Biochemist: The target is a DUF4286 family protein from Bacteroidales.

Target sequence: MVVNTTFHVEQSIEQEFIDWIRSDYISEAVTKAHLHTPLFMRILTPMEGGTGYAVQLQAQSKAHVEEWLEAIQPRLLSAMAQKWGKKVMFFTTVMEKVK

Starting minibinder: SRLLDFIEFYSRVLFDIPDDYTLDPDVLGIDEDRDIATIEWTVRDPDGEVVLVFIALGNASVLND

Computed backbone of the complex, before any changes:
């Protein structure tokens, strides 16, 4: 299973956001949520007001996805909101690899 | 809505959804403690036929902005 989170980040906090994704968000996804194969990508099509980013993570099971979405990711996103408020938006989608 | 516009924009980019297709949101629930809005998105072709349905989880605090 694949979990993708798309972010829109205002320029003023962009570098701090990048550093936090690498140091905190991905680290906890891998070490605490047992997700793997992280991809951190900049979305090249511009939206006004900032830059788009995607963090894509793989899960071995639906149970790992549920733990991520219900417990671990919300805490990380709450910490993100405490830092930057509405300067960062996100949405998460879940998808399954087609055989 | 700032959140809905953001999700539609990047969903069109990432899923390669043509401009003449429609994306219609349905807010299924809001968890204010976690700042999560659960939104079902229905994608229709120009004839109105459903071609994709997906769930997006986004910041509830920007849903009504």
């Amino acid at each position: 299973m694949v979990v993708n989170t798309t972010f829109h980040v205002e320029q003023s906090i962009e570098q701090e956001f990048i550093d936090w994704i690498r140091s905190d968000y991905i680290s906890e996804a891998v070490t605490k949520a047992h997700l793997h194969t992280p991809l951190f990508m900049r979305i090249l099509t511009p939206m006004e007001g900032g830059t788009g980013y995607a963090v894509q993570l793989q899960a071995q099971s639906k149970a790992h996805v549920e733990e991520w979405l219900e417990a671990i990711q919300p805490r990380l996103l709450s910490a993100m909101a405490q830092k930057w408020g509405k300067k960062v938006m996100f949405f998460t989608t879940v998808m399954e690899k087609v055989k | 809505s700032r959140l809905l516009d953001f999700i539609e924009f990047y969903s069109r980019v990432l899923f390669d959804i043509p401009d003449d297709y429609t994306l219609d949101p349905d807010v299924l629930g809001i968890d204010e403690d976690r700042d999560i809005a659960t939104i079902e998105w229905t994608v229709r072709d120009p004839d109105g036929e459903v071609v994709l349905v997906f769930i997006a989880l986004g910041n509830a605090s920007v849903l009504n902005d």

All the structures and binding effects we discuss are computed, not measured in a laboratory.

In the first trial, what happens to affinity when N59F/V62Y is introduced into the binder?

Structural biologist: Predicted affinity falls. Binder Asn59, on the third strand, hydrogen-bonds to the backbone of target Val88 and Phe90. Phenylalanine cannot, and reaches toward target Leu77 and Ala81 instead. In the following binder loop, Tyr62 keeps valine's contact with target Met89 and bonds to the Gly85 backbone, apparently without compensating. The starting design remains the parent, our best so far.

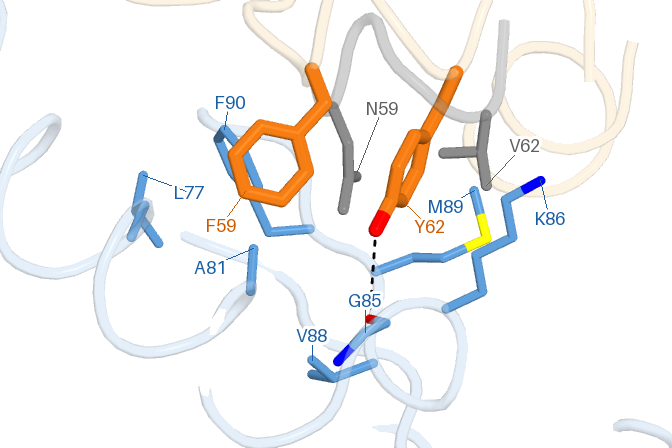
N59F/V62Y near target Leu77, Val88, Met89 and Phe90, with old side chains gray, new ones orange and target residues blue. The close-ups each come from a single predicted structure, whose polar contacts are dashed; the text goes by what most predictions agree on, which may be fewer bonds.

Biochemist: Does Y10N/F54Y give the target a stronger partner than the parent?

Structural biologist: No, a much weaker one is predicted. Tyr10, on the binder's first helix, lies against target Thr6, His8, Ile43, Met47, Gly52 and Phe91, and hydrogen-bonds to the Gly52 backbone. Asparagine retains only Thr6 and Phe91, probably being too short to fill the site. On the binder's third strand, Tyr54 only grazes target Thr93, where phenylalanine sat snugly.

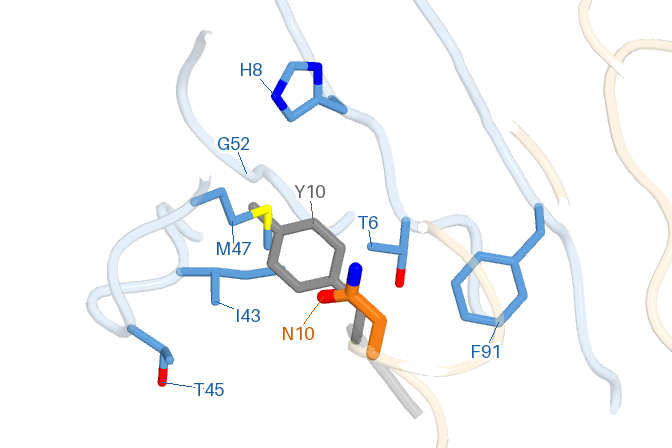
Y10N with target Thr6, His8, Ile43, Met47, Gly52 and Phe91.

Biochemist: What would you anticipate from I7A/F9Q?

Structural biologist: A steep decline in predicted binding. In the parent's helix, Ile7 rests on target Phe91, while Phe9 covers target Thr45, Pro46 and Met47. The variant cannot be placed reliably on the target, so its contacts are unknown. Removing so much hydrophobic surface is a plausible cause.

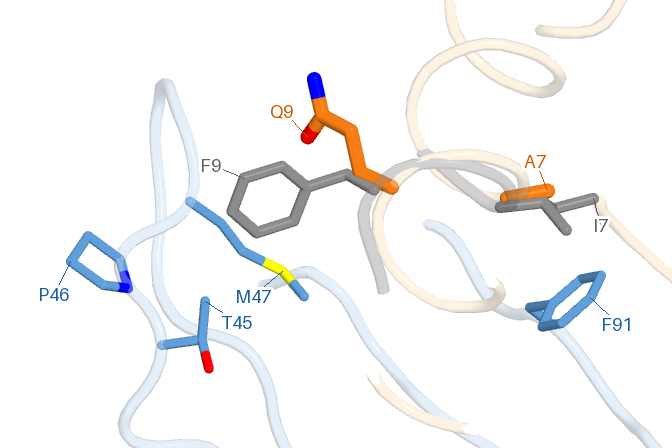
I7A/F9Q with target Thr45, Pro46, Met47 and Phe91.

Biochemist: Is the L14D/F54W variant predicted to bind more strongly?

Structural biologist: No, it appears to bind far more weakly. Leu14 in the binder's helix touches target Ile43, whereas aspartate only brushes target Thr6. Binder Trp54 keeps target Thr93 and adds Phe91. A charge with no partner may be costly here, though the bulky tryptophan could also contribute.

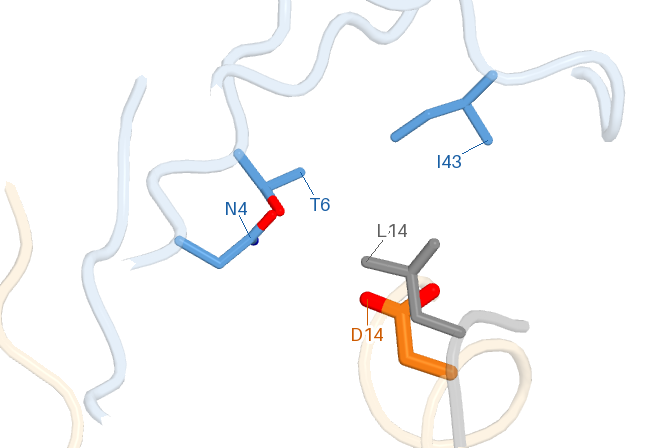
L14D with target Asn4, Thr6 and Ile43.

Biochemist: Is the effect of Y10R/L14E on affinity positive, negative or null?

Structural biologist: Strongly negative in the prediction, with no dependable bound arrangement to inspect. Both original binder residues touch target Ile43, and Tyr10 also meets Met47 and Phe91. I suspect that this largely nonpolar patch tolerates the new charges poorly.

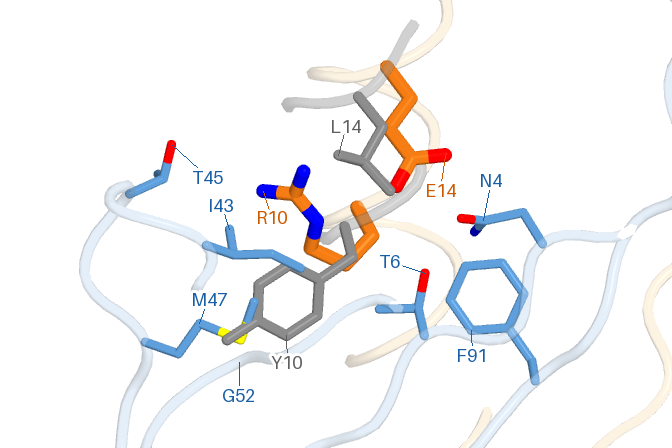
Y10R/L14E with target Thr6, Ile43, Met47 and Phe91.

Biochemist: How does affinity respond to F6Q/I36L?

Structural biologist: Predicted affinity falls sharply. Phe6 in the binder's helix nestles among target Thr6, Phe7, His8, Met47, Met89, Phe90 and Phe91. Glutamine hydrogen-bonds to His8 and still touches both methionines, but loses the phenylalanines. Leu36, on the binder's second strand, preserves isoleucine's contact with target Phe90, so the likelier problem is a polar amide in a greasy pocket.

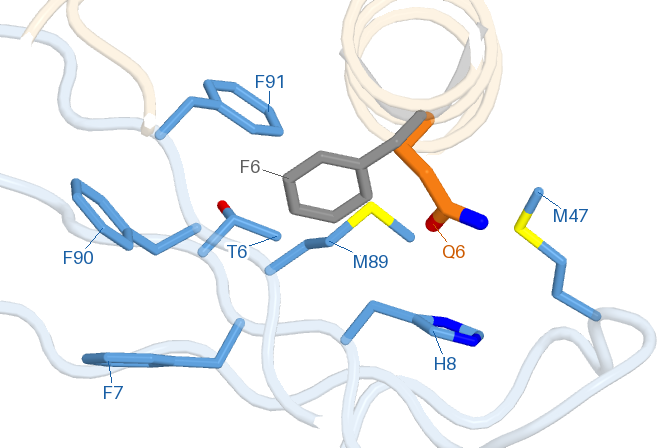
F6Q with target His8, Met47, Met89, Phe90 and Phe91.

Biochemist: Would V13A/L14Y make a stronger partner?

Structural biologist: No, a weaker one, as modelled. Val13 in the binder's helix touches target Thr45, and alanine falls short of it. Binder Tyr14 trades target Ile43 for Phe91 and Thr6, hydrogen-bonding to the latter. Elsewhere, binder Tyr10 loses target His8, and binder Leu57 loses target Leu69. These losses seem to outweigh the gains.

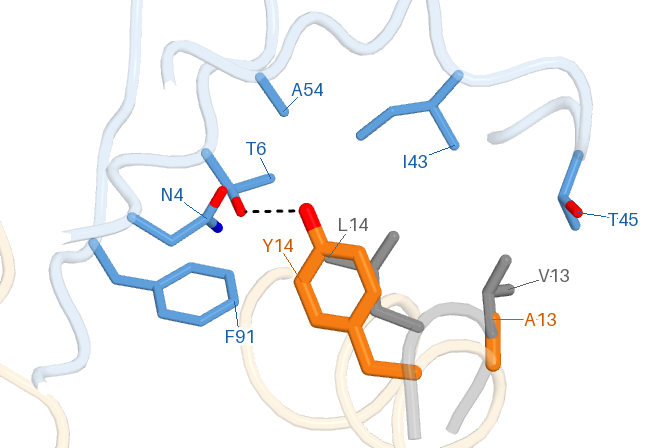
V13A/L14Y with target Thr6, Ile43, Thr45 and Phe91.

Biochemist: What outcome would you expect from F6M/E8K?

Structural biologist: An improvement in predicted binding, so this becomes the parent. Binder Met6 gives up target Thr6 and Phe7 but holds His8, Met47, Met89, Phe90 and Phe91, and binder Tyr10 gains a hydrogen bond to target His8. Methionine is flexible and, unlike glutamine, hydrophobic, which may suit the pocket. Neither glutamate nor lysine at binder position 8 makes steady contact, but the charge reversal could still matter.

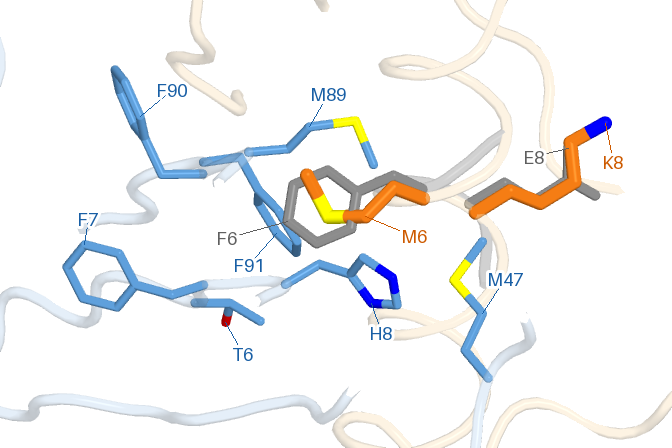
F6M/E8K with target His8, Met47, Met89, Phe90 and Phe91.

Biochemist: Is F9Y/Y10R predicted to bind more tightly than this parent?

Structural biologist: No, much more weakly. Binder Tyr9 keeps phenylalanine's contacts and adds a hydrogen bond to the backbone of target Pro46. Binder Arg10 bonds to target His8 and the Thr45 backbone, but loses Ile43 and Gly52. Polar bonds seem a poor substitute for the fit of the Tyr10 ring.

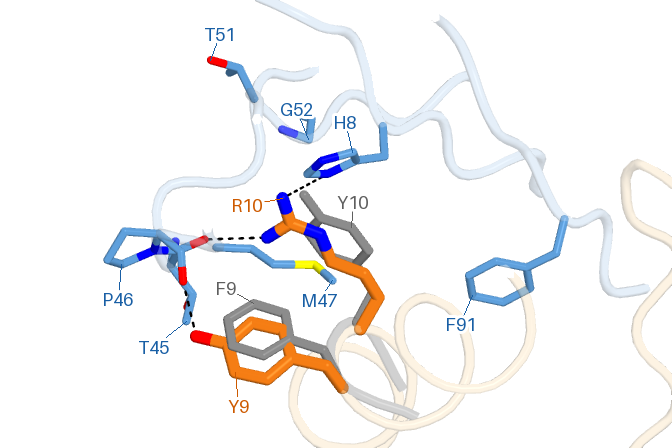
F9Y/Y10R with target His8, Thr45, Pro46, Met47 and Gly52.

Biochemist: Which way does R34T/S61D move affinity?

Structural biologist: The predicted effect is positive, and both mutations carry forward. Each lies in a binder loop. Thr34 stays against target Pro74 but lacks arginine's hydrogen bond to the Glu70 backbone, which looks dispensable. Asp61 settles against target Lys86, which serine hardly reached. Their opposite charges may help, although no salt bridge is modelled between them and neither mutation is tested alone.

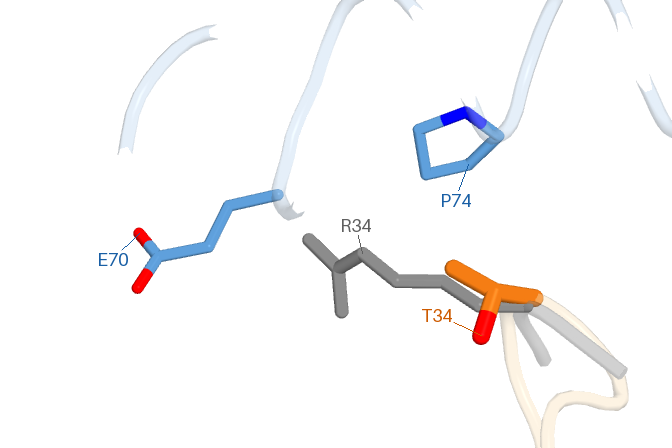
R34T with target Glu70 and Pro74.

Biochemist: What happens to affinity with F54L/N59D?

Structural biologist: It is predicted to drop steeply. Binder Phe54 only skims target Thr93 in this parent, and leucine has no stable contact. Binder Asp59 still touches target Phe90, but the hydrogen bonds to Val88 and Phe90 disappear, including the main-chain pairing. Aspartate has asparagine's shape without its side-chain hydrogen-bond donor, which probably matters beside backbone carbonyls.

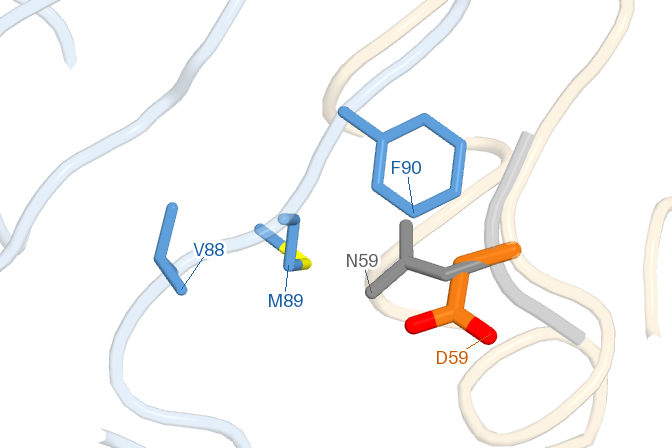
N59D with target Val88, Met89 and Phe90.

Biochemist: Could you check whether L57F/N59F gives a stronger partner?

Structural biologist: The prediction is a far weaker one. Leu57, on the binder's third strand, pairs its backbone with target Thr92 and lays its side chain on target Leu69. Phenylalanine keeps the pairing but rests on Thr92 instead of Leu69. Binder Phe59 again swaps its hydrogen bonds for target Leu77 and Ala81, so two likely anchors are disturbed together.

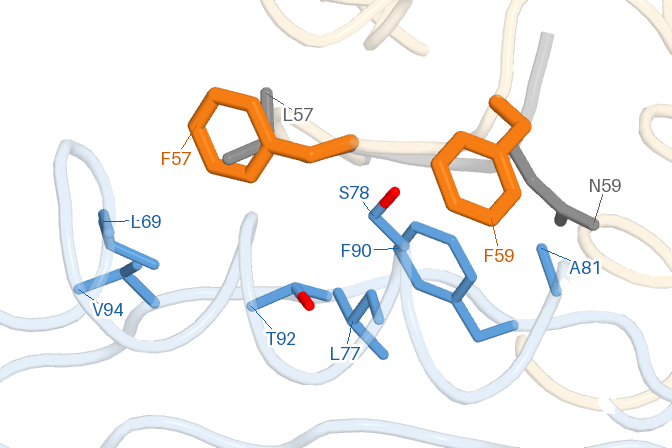
L57F/N59F with target Leu69, Leu77, Ala81, Phe90 and Thr92.

Biochemist: And what do you anticipate for S11D/L57F?

Structural biologist: A large decline in computed binding. Binder Phe57 again leaves target Leu69, this time with binder Asn59 unchanged. In the binder's helix, Asp11 presses on target Phe91, which serine only grazed. A carboxylate against an aromatic ring is a doubtful match, so either mutation could be responsible.

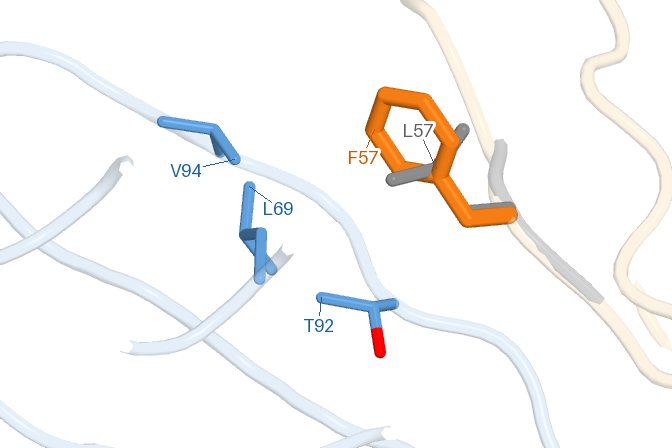
L57F with target Leu69, Thr92 and Val94.

Biochemist: Is the L57A/N59F variant expected to bind more strongly?

Structural biologist: No, it appears far weaker. Binder Ala57 maintains the backbone bond to target Thr92 but cannot reach Leu69, and binder Phe59 once more forfeits asparagine's hydrogen bonds. The penalty is larger than for N59F/V62Y, which hints that leucine's side chain matters, although the parents differ.

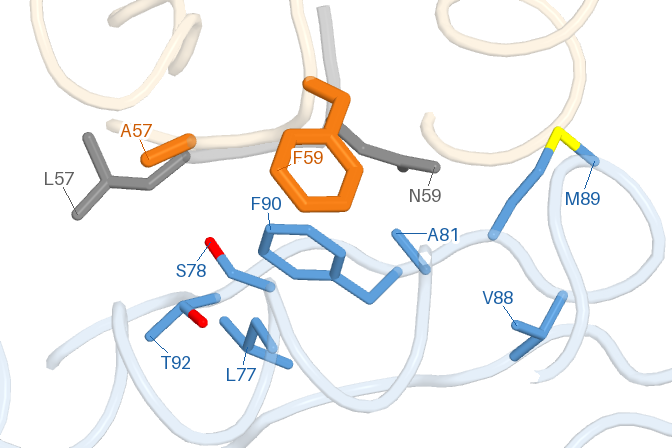
L57A/N59F with target Leu77, Val88, Phe90 and Thr92.

Biochemist: Is V13I/L14Q positive, negative or null for affinity?

Structural biologist: Positive in the prediction, making it the new parent. Binder Ile13 keeps target Thr45 with a slightly larger hydrophobic side chain. Binder Gln14 leaves target Ile43 and hydrogen-bonds to Thr93. Position 14 can therefore be polar, perhaps provided it is uncharged and finds a partner. I cannot divide the credit between the two mutations.

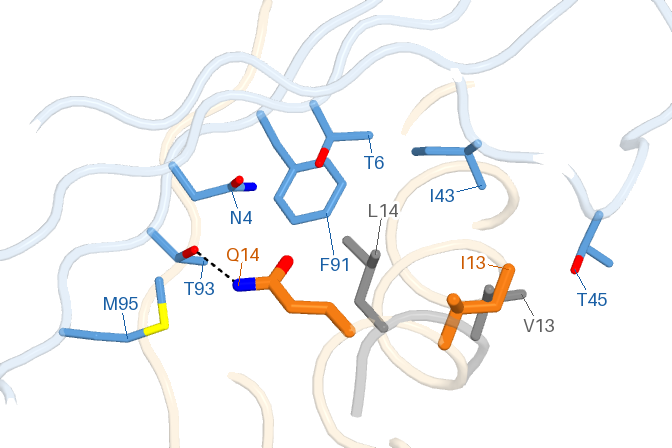
V13I/L14Q with target Ile43, Thr45 and Thr93.

Biochemist: What does introducing L57Y/D65Y do to affinity?

Structural biologist: Predicted affinity falls. Like phenylalanine, binder Tyr57 stays paired with target Thr92 but loses Leu69. At the binder's C-terminus, Asp65 forms a salt bridge with target Lys86, whereas neutral tyrosine scarcely reaches that lysine. Both losses could contribute.

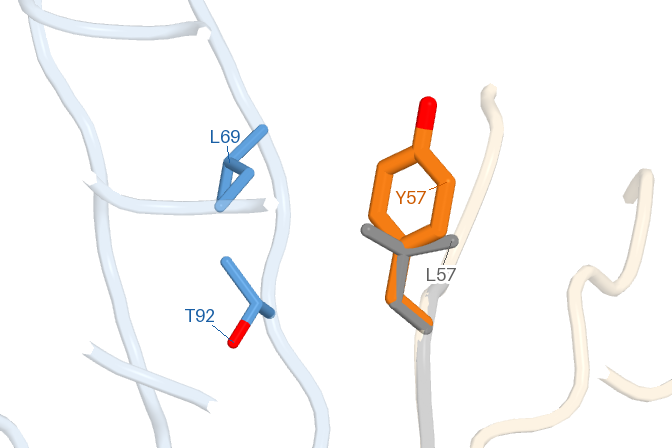
L57Y with target Leu69 and Thr92.

Biochemist: Does I7Y/L57F offer the target a stronger partner?

Structural biologist: No, a much weaker one is predicted. Binder Tyr7 touches target Phe91 as isoleucine does, and binder Phe57 again misses target Leu69. Binder Arg2 also lets go of target Lys86 and Met89, and binder Met6 loses target Phe90, suggesting that the extra bulk unsettles the helix's fit.

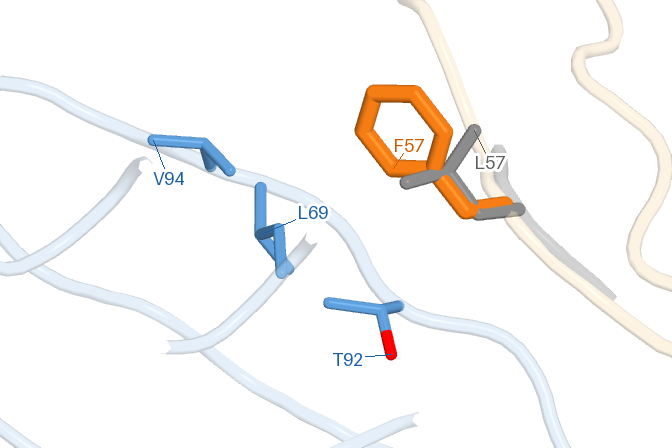
L57F with target Leu69, Thr92 and Val94.

Biochemist: Which design is best overall?

Structural biologist: The one combining F6M/E8K, R34T/S61D and V13I/L14Q. It is predicted to bind far better than the starting design, with a confidently modelled interface.

Final minibinder: SRLLDMIKFYSRIQFDIPDDYTLDPDVLGIDEDTDIATIEWTVRDPDGEVVLVFIALGNADVLND

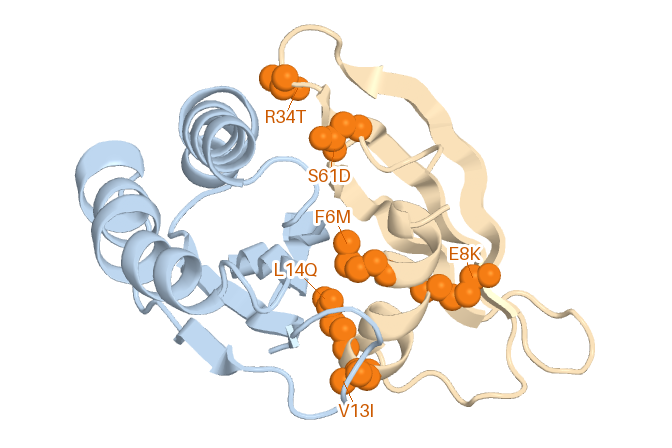
The final complex, with the target pale blue, the binder pale orange and side chains that differ from the start as orange spheres.

Biochemist: So what does this target want from a binder?

Structural biologist: The predictions favor a hydrophobic helix face alongside a paired strand, though mutations come in pairs, so individual preferences are inferences. On the binder's helix, they favor methionine at 6 against target Met89, Phe90 and Phe91, with Tyr10 filling the adjacent site and bonding to target His8 and Gly52. Around these, binder Ile7 covers target Phe91, binder Phe9 and Ile13 cover target Thr45, and neutral Gln14 bonds to target Thr93.

On the binder's strand, they favor leucine at 57 to reach target Leu69, and asparagine at 59 to bond to the backbone of target Val88 and Phe90. In its loops, they favor Thr34 against target Pro74, and aspartates at 61 and 65 near target Lys86.

They disfavor stripping hydrophobic surface from binder positions 6, 7, 9, 10 and 13, charges at 10 or 14, rings or alanine at 57, and phenylalanine or aspartate at 59. A new hydrogen bond seldom appears to repay the loss of a well-fitted hydrophobic side chain at the center of this interface.